Researcher: The target is a bacterial antibiotic biosynthesis monooxygenase: MVFVIIRMKAIPGKRKELLQTFSSLIGSIRTDKGCNRCDVCQSTEDENKILLLEEWDSQENLNLHLKSGRFRVIRGATNLLQEPFKMMFLKAFHPAGLEEN

The starting binder is a nanobody: EVQLVESGGGLVQPGGSLRLSCAASGFTFSNYAIAWFRQAPGKEREGVSGIIPILDTTYYADSVKGRFTISSDNAKNTVYLQMNSLRPEDTAVYYCARALEIPWGSLRPEYYDYWGKGTLVTVSS

Structure prediction before any mutation:
Amino acid sequence: MVFVIIRMKAIPGKRKELLQTFSSLIGSIRTDKGCNRCDVCQSTEDENKILLLEEWDSQENLNLHLKSGRFRVIRGATNLLQEPFKMMFLKAFHPAGLEEN
Amino acid sequence: EVQLVESGGGLVQPGGSLRLSCAASGFTFSNYAIAWFRQAPGKEREGVSGIIPILDTTYYADSVKGRFTISSDNAKNTVYLQMNSLRPEDTAVYYCARALEIPWGSLRPEYYDYWGKGTLVTVSS
């Protein structure tokens, strides 16, 4: 199980456009094979801080999503941001904590 | 333990070629942005090239476009930098670096959170 976290800082005049873009996409992303979760969140302390949270059942299904046209639209939303996306991948581990850096 | 180990540096004549390797261990490198930086004596560290293996996306500093090629071998957890048409101004210690949060083509050092020890490349007659 892999989580994807995308942190964004919207240009203030572009915040509504950014949110509308994700509102139009998240429903279709949720229907993709292996998508367990796709949520758009806004910080209560800074309305321009937007987070996209995705949960995928496998790396393979995530890879298909990352190559998709819908993900290409997400990448294109960079034009609405003050700085590039901050994106990271998190894997679920056993409760016993098998892998440490 | 997270490790990035650079290799392949050495002395080469102008116009020559070298291939650098960055072997990663202790993490699944395909989910990270991996980049090469370099630092010449008395100068600031500068970005050279980066790759986001899961997205098959590469990017280059203008000074190396057309001469350097970054690639990855996900099965070996290794990133390569093929350096062709080398010039004396390419002389530097080359560092491999990882970004936990993918910087989407940025080669700014502050986006990279783990660094190798470097490998020296000398381009000289």
């Amino acid at each position: 199980m892999v989580f994807v976290i995308i942190r964004m800082k919207a240009i203030p005049g572009k915040r509504k456009e950014l949110l509308q873009t994700f509102s139009s996409l998240i429903g279709s992303i949720r229907t993709d094979k292996g998508c367990n979760r796709c949520d758009v969140c806004q910080s209560t302390e800074d309305e321009n801080k937007i987070l996209l949270l995705e949960e995928w059942d496998s790396q393979e299904n995530l890879n298909l999503h990352l190559k998709s046209g819908r993900f290409r639209v997400i990448r294109g939303a960079t034009n609405l941001l003050q700085e590039p996306f901050k994106m990271m991948f998190l894997k679920a581990f056993h409760p016993a904590g098998l892998e440490e850096n | 333990e997270v490790q990035l180990v650079e290799s392949g540096g050495g002395l080469v004549q102008p116009g020559g070629s070298l291939r650098l390797s960055c072997a990663a261990s202790g993490f699944t490198f395909s989910n990270y942005a991996i980049a090469w930086f370099r630092q010449a004596p008395g100068k600031e560290r500068e970005g050279v090239s980066g790759i986001i293996p899961i997205l098959d996306t590469t990017y280059y500093a203008d000074s190396v476009k057309g001469r350097f090629t970054i690639s990855s071998d996900n099965a070996k957890n290794t990133v390569y930098l093929q350096m062709n048409s080398l010039r004396p101004e390419d002389t530097a210690v080359y560092y491999c670096a990882r970004a936990l949060e993918i910087p989407w083509g940025s080669l700014r050092p502050e986006y990279y959170d783990y660094w190798g020890k470097g490998t020296l490349v000398t381009v000289s007659s």

Where does it sit?

Modeller: Against a target strand carrying K86, M87, M88 and F89, the adjoining loop residue F85, the strand residue R7, and the helical residues L66, F71 and R75. The binder's CDR3 runs along the strand, with CDR1 and CDR2 beside it. Numbering is sequential along each chain, not an antibody scheme. All structures and binding outcomes here are computational estimates, with nothing measured. Each mutant is compared with the reference, the best design so far.

Researcher: What happens with G26L and E101I together?

Modeller: The pair is predicted to impair binding. The binder's G26, in CDR1, only grazes the target's end, but E101, in CDR3, forms a salt bridge with target R7 and rests against K86 and M88. The mutant has no reliable placement. Isoleucine cannot pair with arginine, a plausible cause, though the two substitutions are not separated.

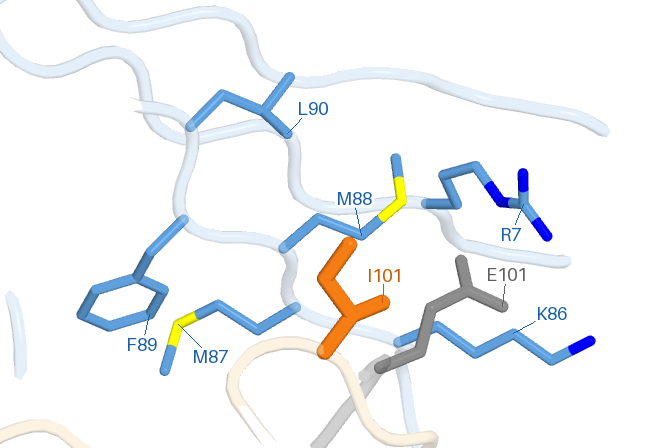
E101I near target R7, K86 and M88, with the old side chain gray, the new one orange and target residues blue. These views use one predicted model apiece and draw its polar contacts as dashes; only those that persist from model to model count as bonds in the text.

Researcher: And T57S, in CDR2?

Modeller: It is predicted to be neutral, so the reference stays. T57 only brushes target R75, and serine keeps the hydroxyl while dropping a methyl. The mutant's position on the target is uncertain, so its contacts cannot be read.

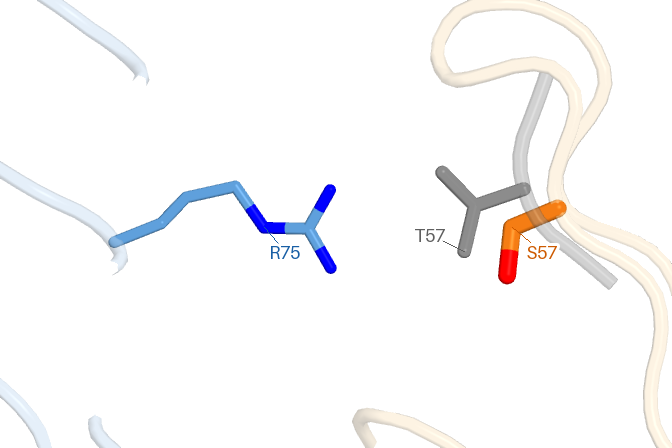
T57S beside target R75.

Researcher: What about N31T, in CDR1?

Modeller: It comes out ahead in the prediction and becomes the reference. N31 lies against target F89, whereas T31 has no stable contact in this model. Elsewhere, the binder's P103 and Y111 now meet target K86, and W104 pairs backbone to backbone with F85 while leaving F71. The gain may come indirectly, from CDR3 settling along the strand.

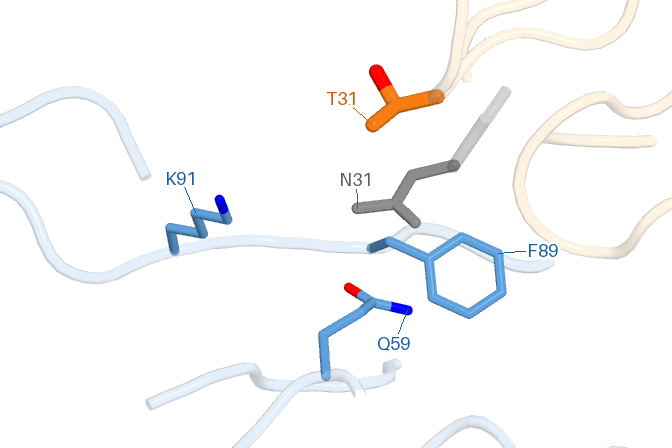
N31T with target Q59, F89 and K91.

Researcher: How does W104Y do, in CDR3?

Modeller: It is predicted to improve binding and is carried forward. Tyrosine keeps tryptophan's packing against target R75 and F85 and the backbone hydrogen bond to F85, but gives up M87. The binder's L55 gains contact with target F71 and a backbone hydrogen bond to R75. Perhaps the smaller ring lets CDR2 approach the helix.

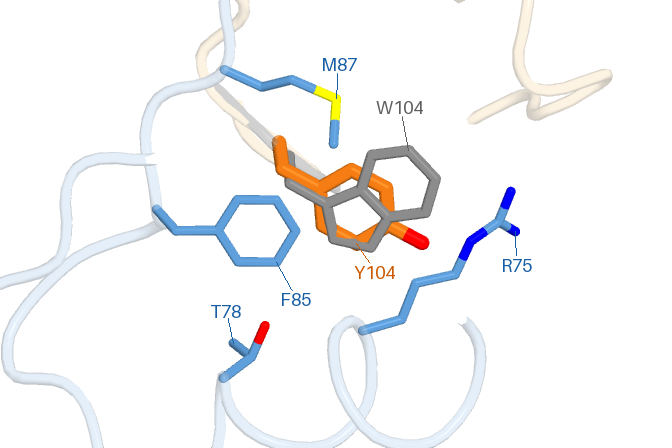
W104Y among target R75, T78, F85 and M87.

Researcher: What does F29L do, in CDR1?

Modeller: The prediction puts it far behind, with no dependable binding position. F29 has no lasting contact with the target, so contacts don't explain this. A phenylalanine here usually supports CDR1 from within the nanobody, and shrinking it may disturb the loop.

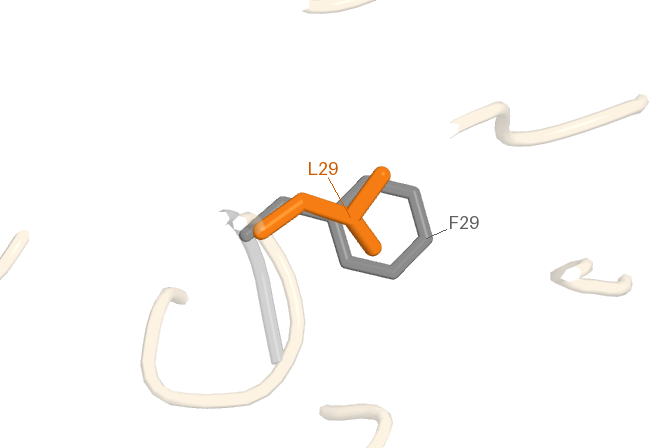
F29L laid onto the earlier design's pose, with no target residue close enough to draw.

Researcher: And I102L, in CDR3?

Modeller: It is predicted to be strongly deleterious. I102 makes a backbone hydrogen bond with target M87 and packs against M87 and F89, while the leucine mutant cannot be placed with confidence. Leucine is the same size but branches farther from the backbone, which suggests that shape matters here.

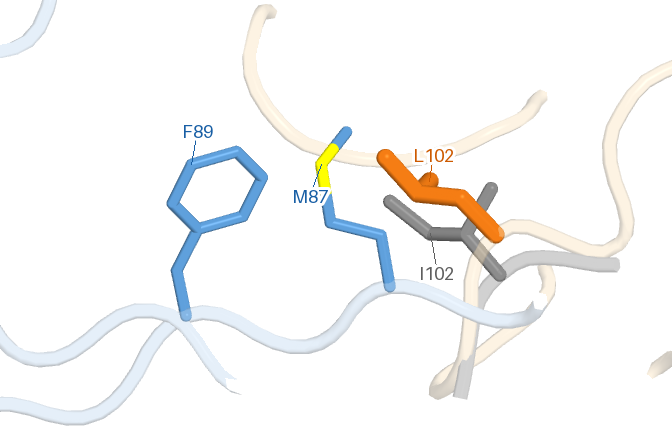
I102L next to target M87 and F89.

Researcher: What about I102M?

Modeller: It also falls far behind in the prediction, and its docking is uncertain. Methionine is hydrophobic but flexible and unbranched. Isoleucine's branch near the backbone favors an extended conformation, which may suit pairing with the target strand.

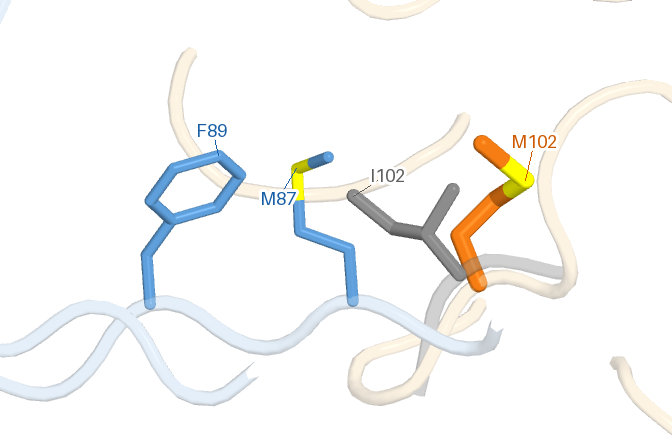
I102M next to target M87 and F89.

Researcher: How does Y32K fare, in CDR1?

Modeller: The substitution is predicted to be beneficial and joins the reference. Neither tyrosine nor lysine holds a contact with the target. In CDR3, Y111 gains target P84 and L100 loses M88. That hints at a small rearrangement, but the contacts give no clear reason for the gain.

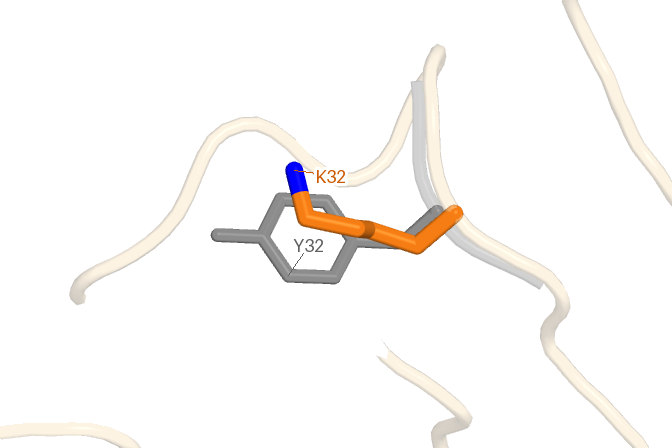
Y32K, with no target residue close enough to draw.

Researcher: Suppose F29L is combined with G105K, in CDR3?

Modeller: Together they come out ahead in the prediction, and both are kept. Neither position engages the target consistently, before or after, so contacts don't account for it. F29L alone does badly on the earlier reference, but this mutant also carries K32. Either lysine might change how the loops accommodate leucine, and neither new substitution can take the credit alone.

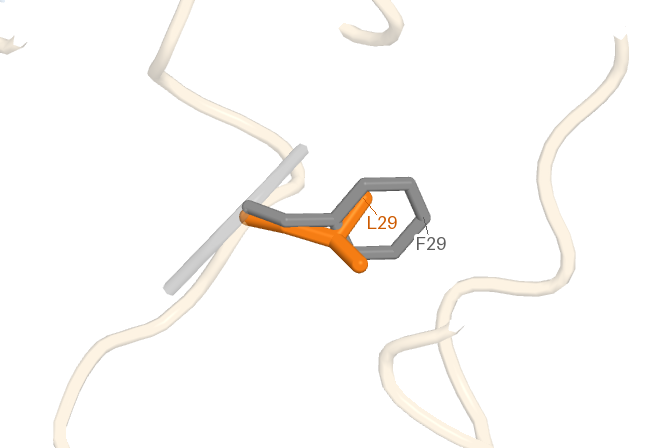
F29L in the double mutant, with no target residue close enough to draw.

Researcher: And F27L with Y104R?

Modeller: That pair is predicted to impair binding severely, and no convincing complex emerges. F27, in CDR1, has no regular target contact, whereas Y104 lies against target R75 and F85. Arginine would replace that ring with a positive charge near R75 and K86. Repulsion is plausible, but F27L could also unsettle CDR1.

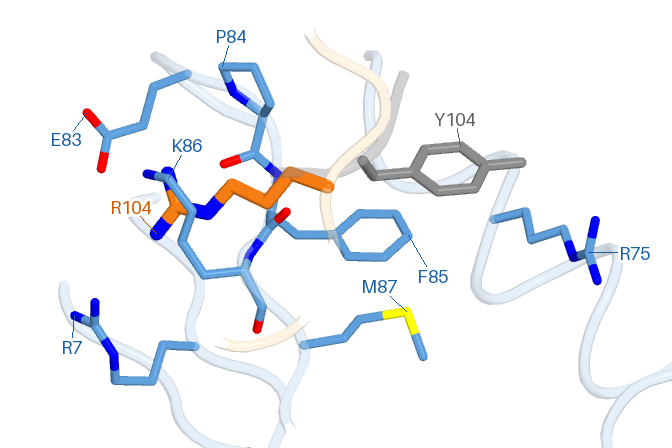
Y104R laid onto the earlier design's pose, near target R75, F85, K86 and M87.

Researcher: What about D56T, in CDR2?

Modeller: Predicted binding is essentially unchanged, and the reference stands. D56 just skims target K67, and threonine makes no persistent contact. Despite the opposite charges, that aspartate and lysine seem to contribute little as a pair.

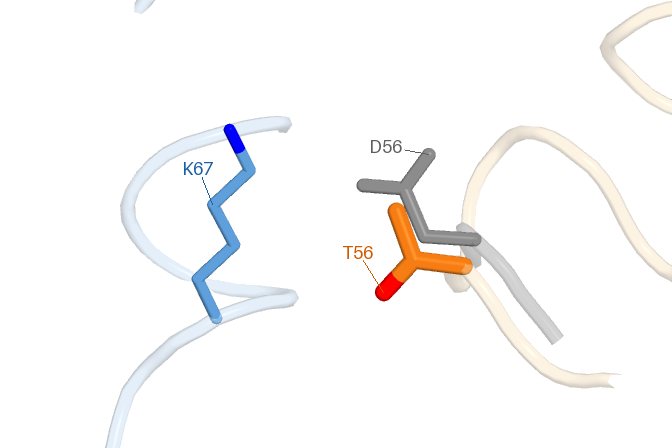
D56T beside target K67.

Researcher: How about I54V, also in CDR2?

Modeller: This is neutral in the prediction and is not adopted. Valine touches target L66 and F89 just as isoleucine does. A branched hydrophobic side chain one carbon shorter apparently covers the patch well enough.

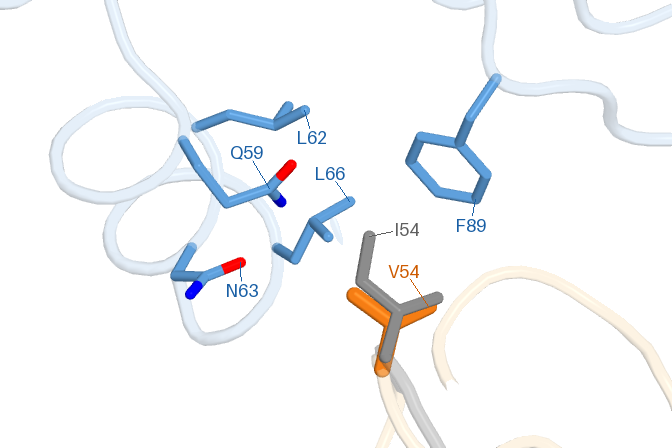
I54V with target L62, N63, L66 and F89.

Researcher: What does I102P do?

Modeller: It is predicted to be highly deleterious. Proline retains a backbone hydrogen bond to target M87 but loses the packing against M87 and F89. It also has no backbone NH to offer a strand. The remaining bond seems insufficient without isoleucine's fit.

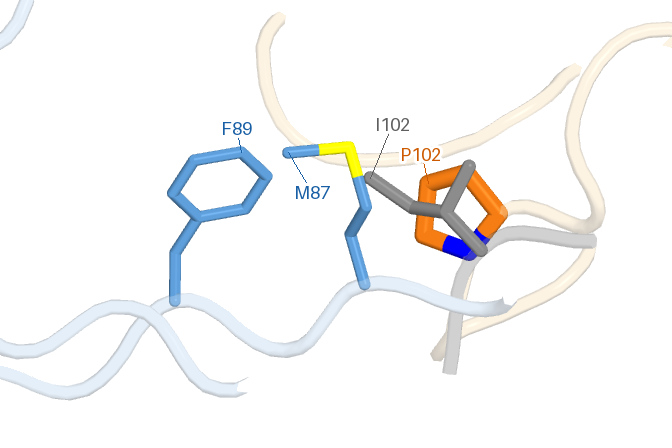
I102P next to target M87 and F89.

Researcher: And I54Y?

Modeller: The mutant comes out behind in the prediction. Tyrosine keeps target L66 and F89, reaches Q59 and N63, and hydrogen bonds to N63. However, the binder's T31, which touches target F89 in the current reference, loses that contact. The bulky ring may push CDR1 aside, so a wider footprint need not mean a better fit.

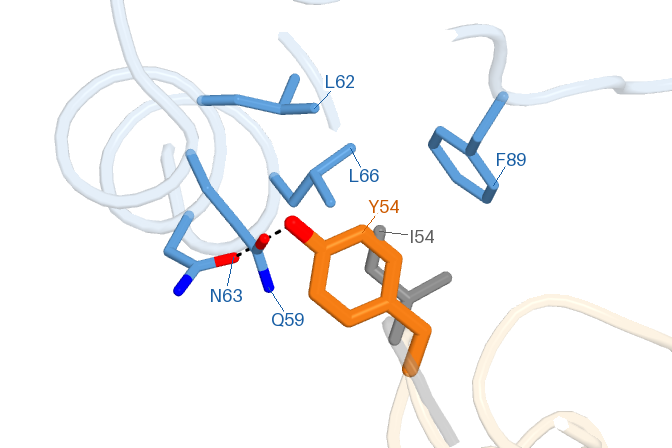
I54Y with target Q59, N63, L66 and F89.

Researcher: What happens with S106V, in CDR3?

Modeller: A large loss of binding is predicted. S106 sits against target P84, and the valine mutant finds no trustworthy placement. Valine is bulkier and lacks the hydroxyl, so it may crowd P84 or alter the loop's shape.

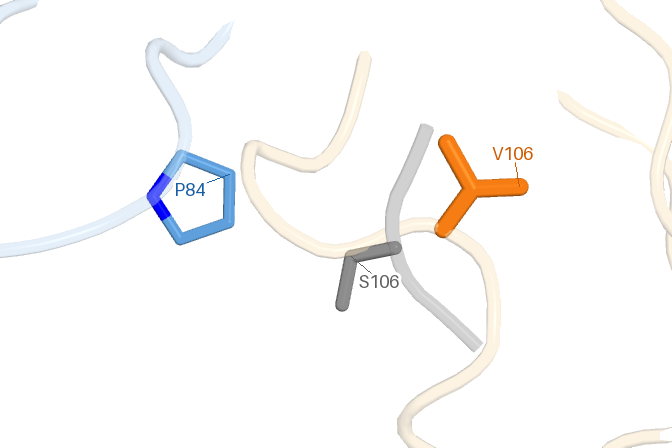
S106V laid onto the earlier design's pose, beside target P84.

Researcher: How does E101A fare?

Modeller: It is predicted to impair binding. Glutamate's salt bridge to target R7 disappears, and its packing against K86 and M88 dwindles to glancing contact. With this position changed alone, the result suggests that glutamate's charge, its reach or both are useful.

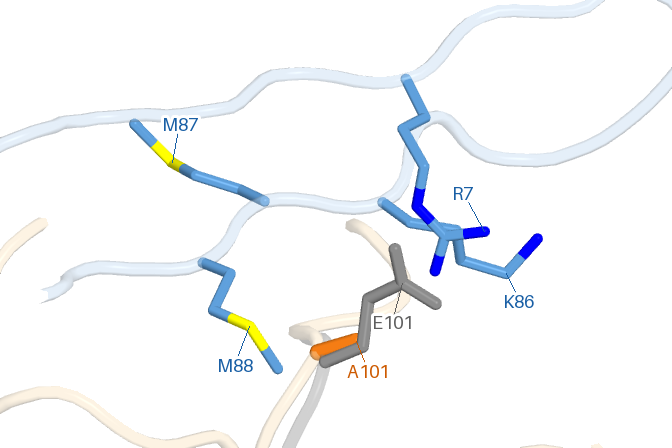
E101A with target R7, K86, M87 and M88.

Researcher: And I102N?

Modeller: The prediction places it far behind. Asparagine keeps the backbone pairing and contact with target M87, and even adds a hydrogen bond to that residue's backbone, but it loses F89. A polar amide seems a poor replacement on this hydrophobic surface. Along with leucine, methionine and proline, it points to a need for isoleucine's particular shape.

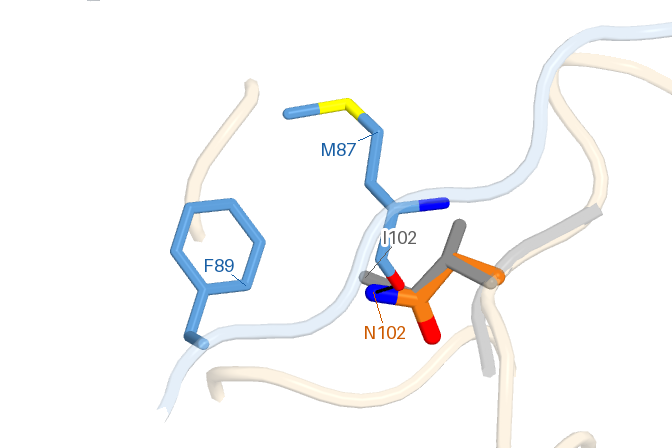
I102N next to target M87 and F89.

Researcher: Which design is best overall?

Modeller: The one carrying F29L, N31T, Y32K, W104Y and G105K. It comes out far ahead of the start in the prediction, with a confidently modelled interface.

Its sequence is: EVQLVESGGGLVQPGGSLRLSCAASGFTLSTKAIAWFRQAPGKEREGVSGIIPILDTTYYADSVKGRFTISSDNAKNTVYLQMNSLRPEDTAVYYCARALEIPYKSLRPEYYDYWGKGTLVTVSS

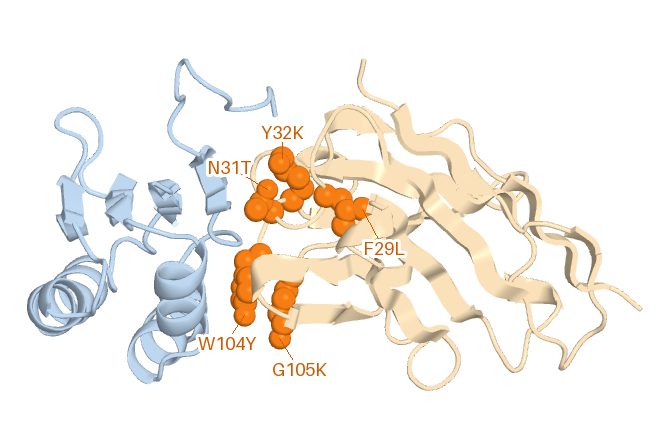
The whole final complex, with the target pale blue, the binder pale orange and side chains that differ from the start as orange spheres.

Researcher: So what does this target want from a binder?

Modeller: The predictions favor a CDR3 that pairs with the target backbone at F85 and M87. Along it, they favor glutamate at binder position 101 facing target R7, isoleucine at 102 against M87 and F89, and tyrosine over tryptophan at 104 against R75 and F85. Serine is preferred to valine at 106, beside target P84, while the binder's P103 and Y111 cover K86.

In CDR2, they favor isoleucine or valine at 54, on target L66 and F89. The binder's L55 lies across L66, F71, R75 and M87, and T57 hydrogen bonds to R75, although positions 56 and 57 tolerate the small polar replacements tried. In CDR1, T31 meets target F89. K32 and the L29 and K105 pair are favored without steady contacts of their own.

The predictions argue against replacing I102, even conservatively, removing the acid at 101, putting a large ring at 54, or assuming F29L works alone. Arginine at 104 is also suspect, though it appears only alongside another substitution.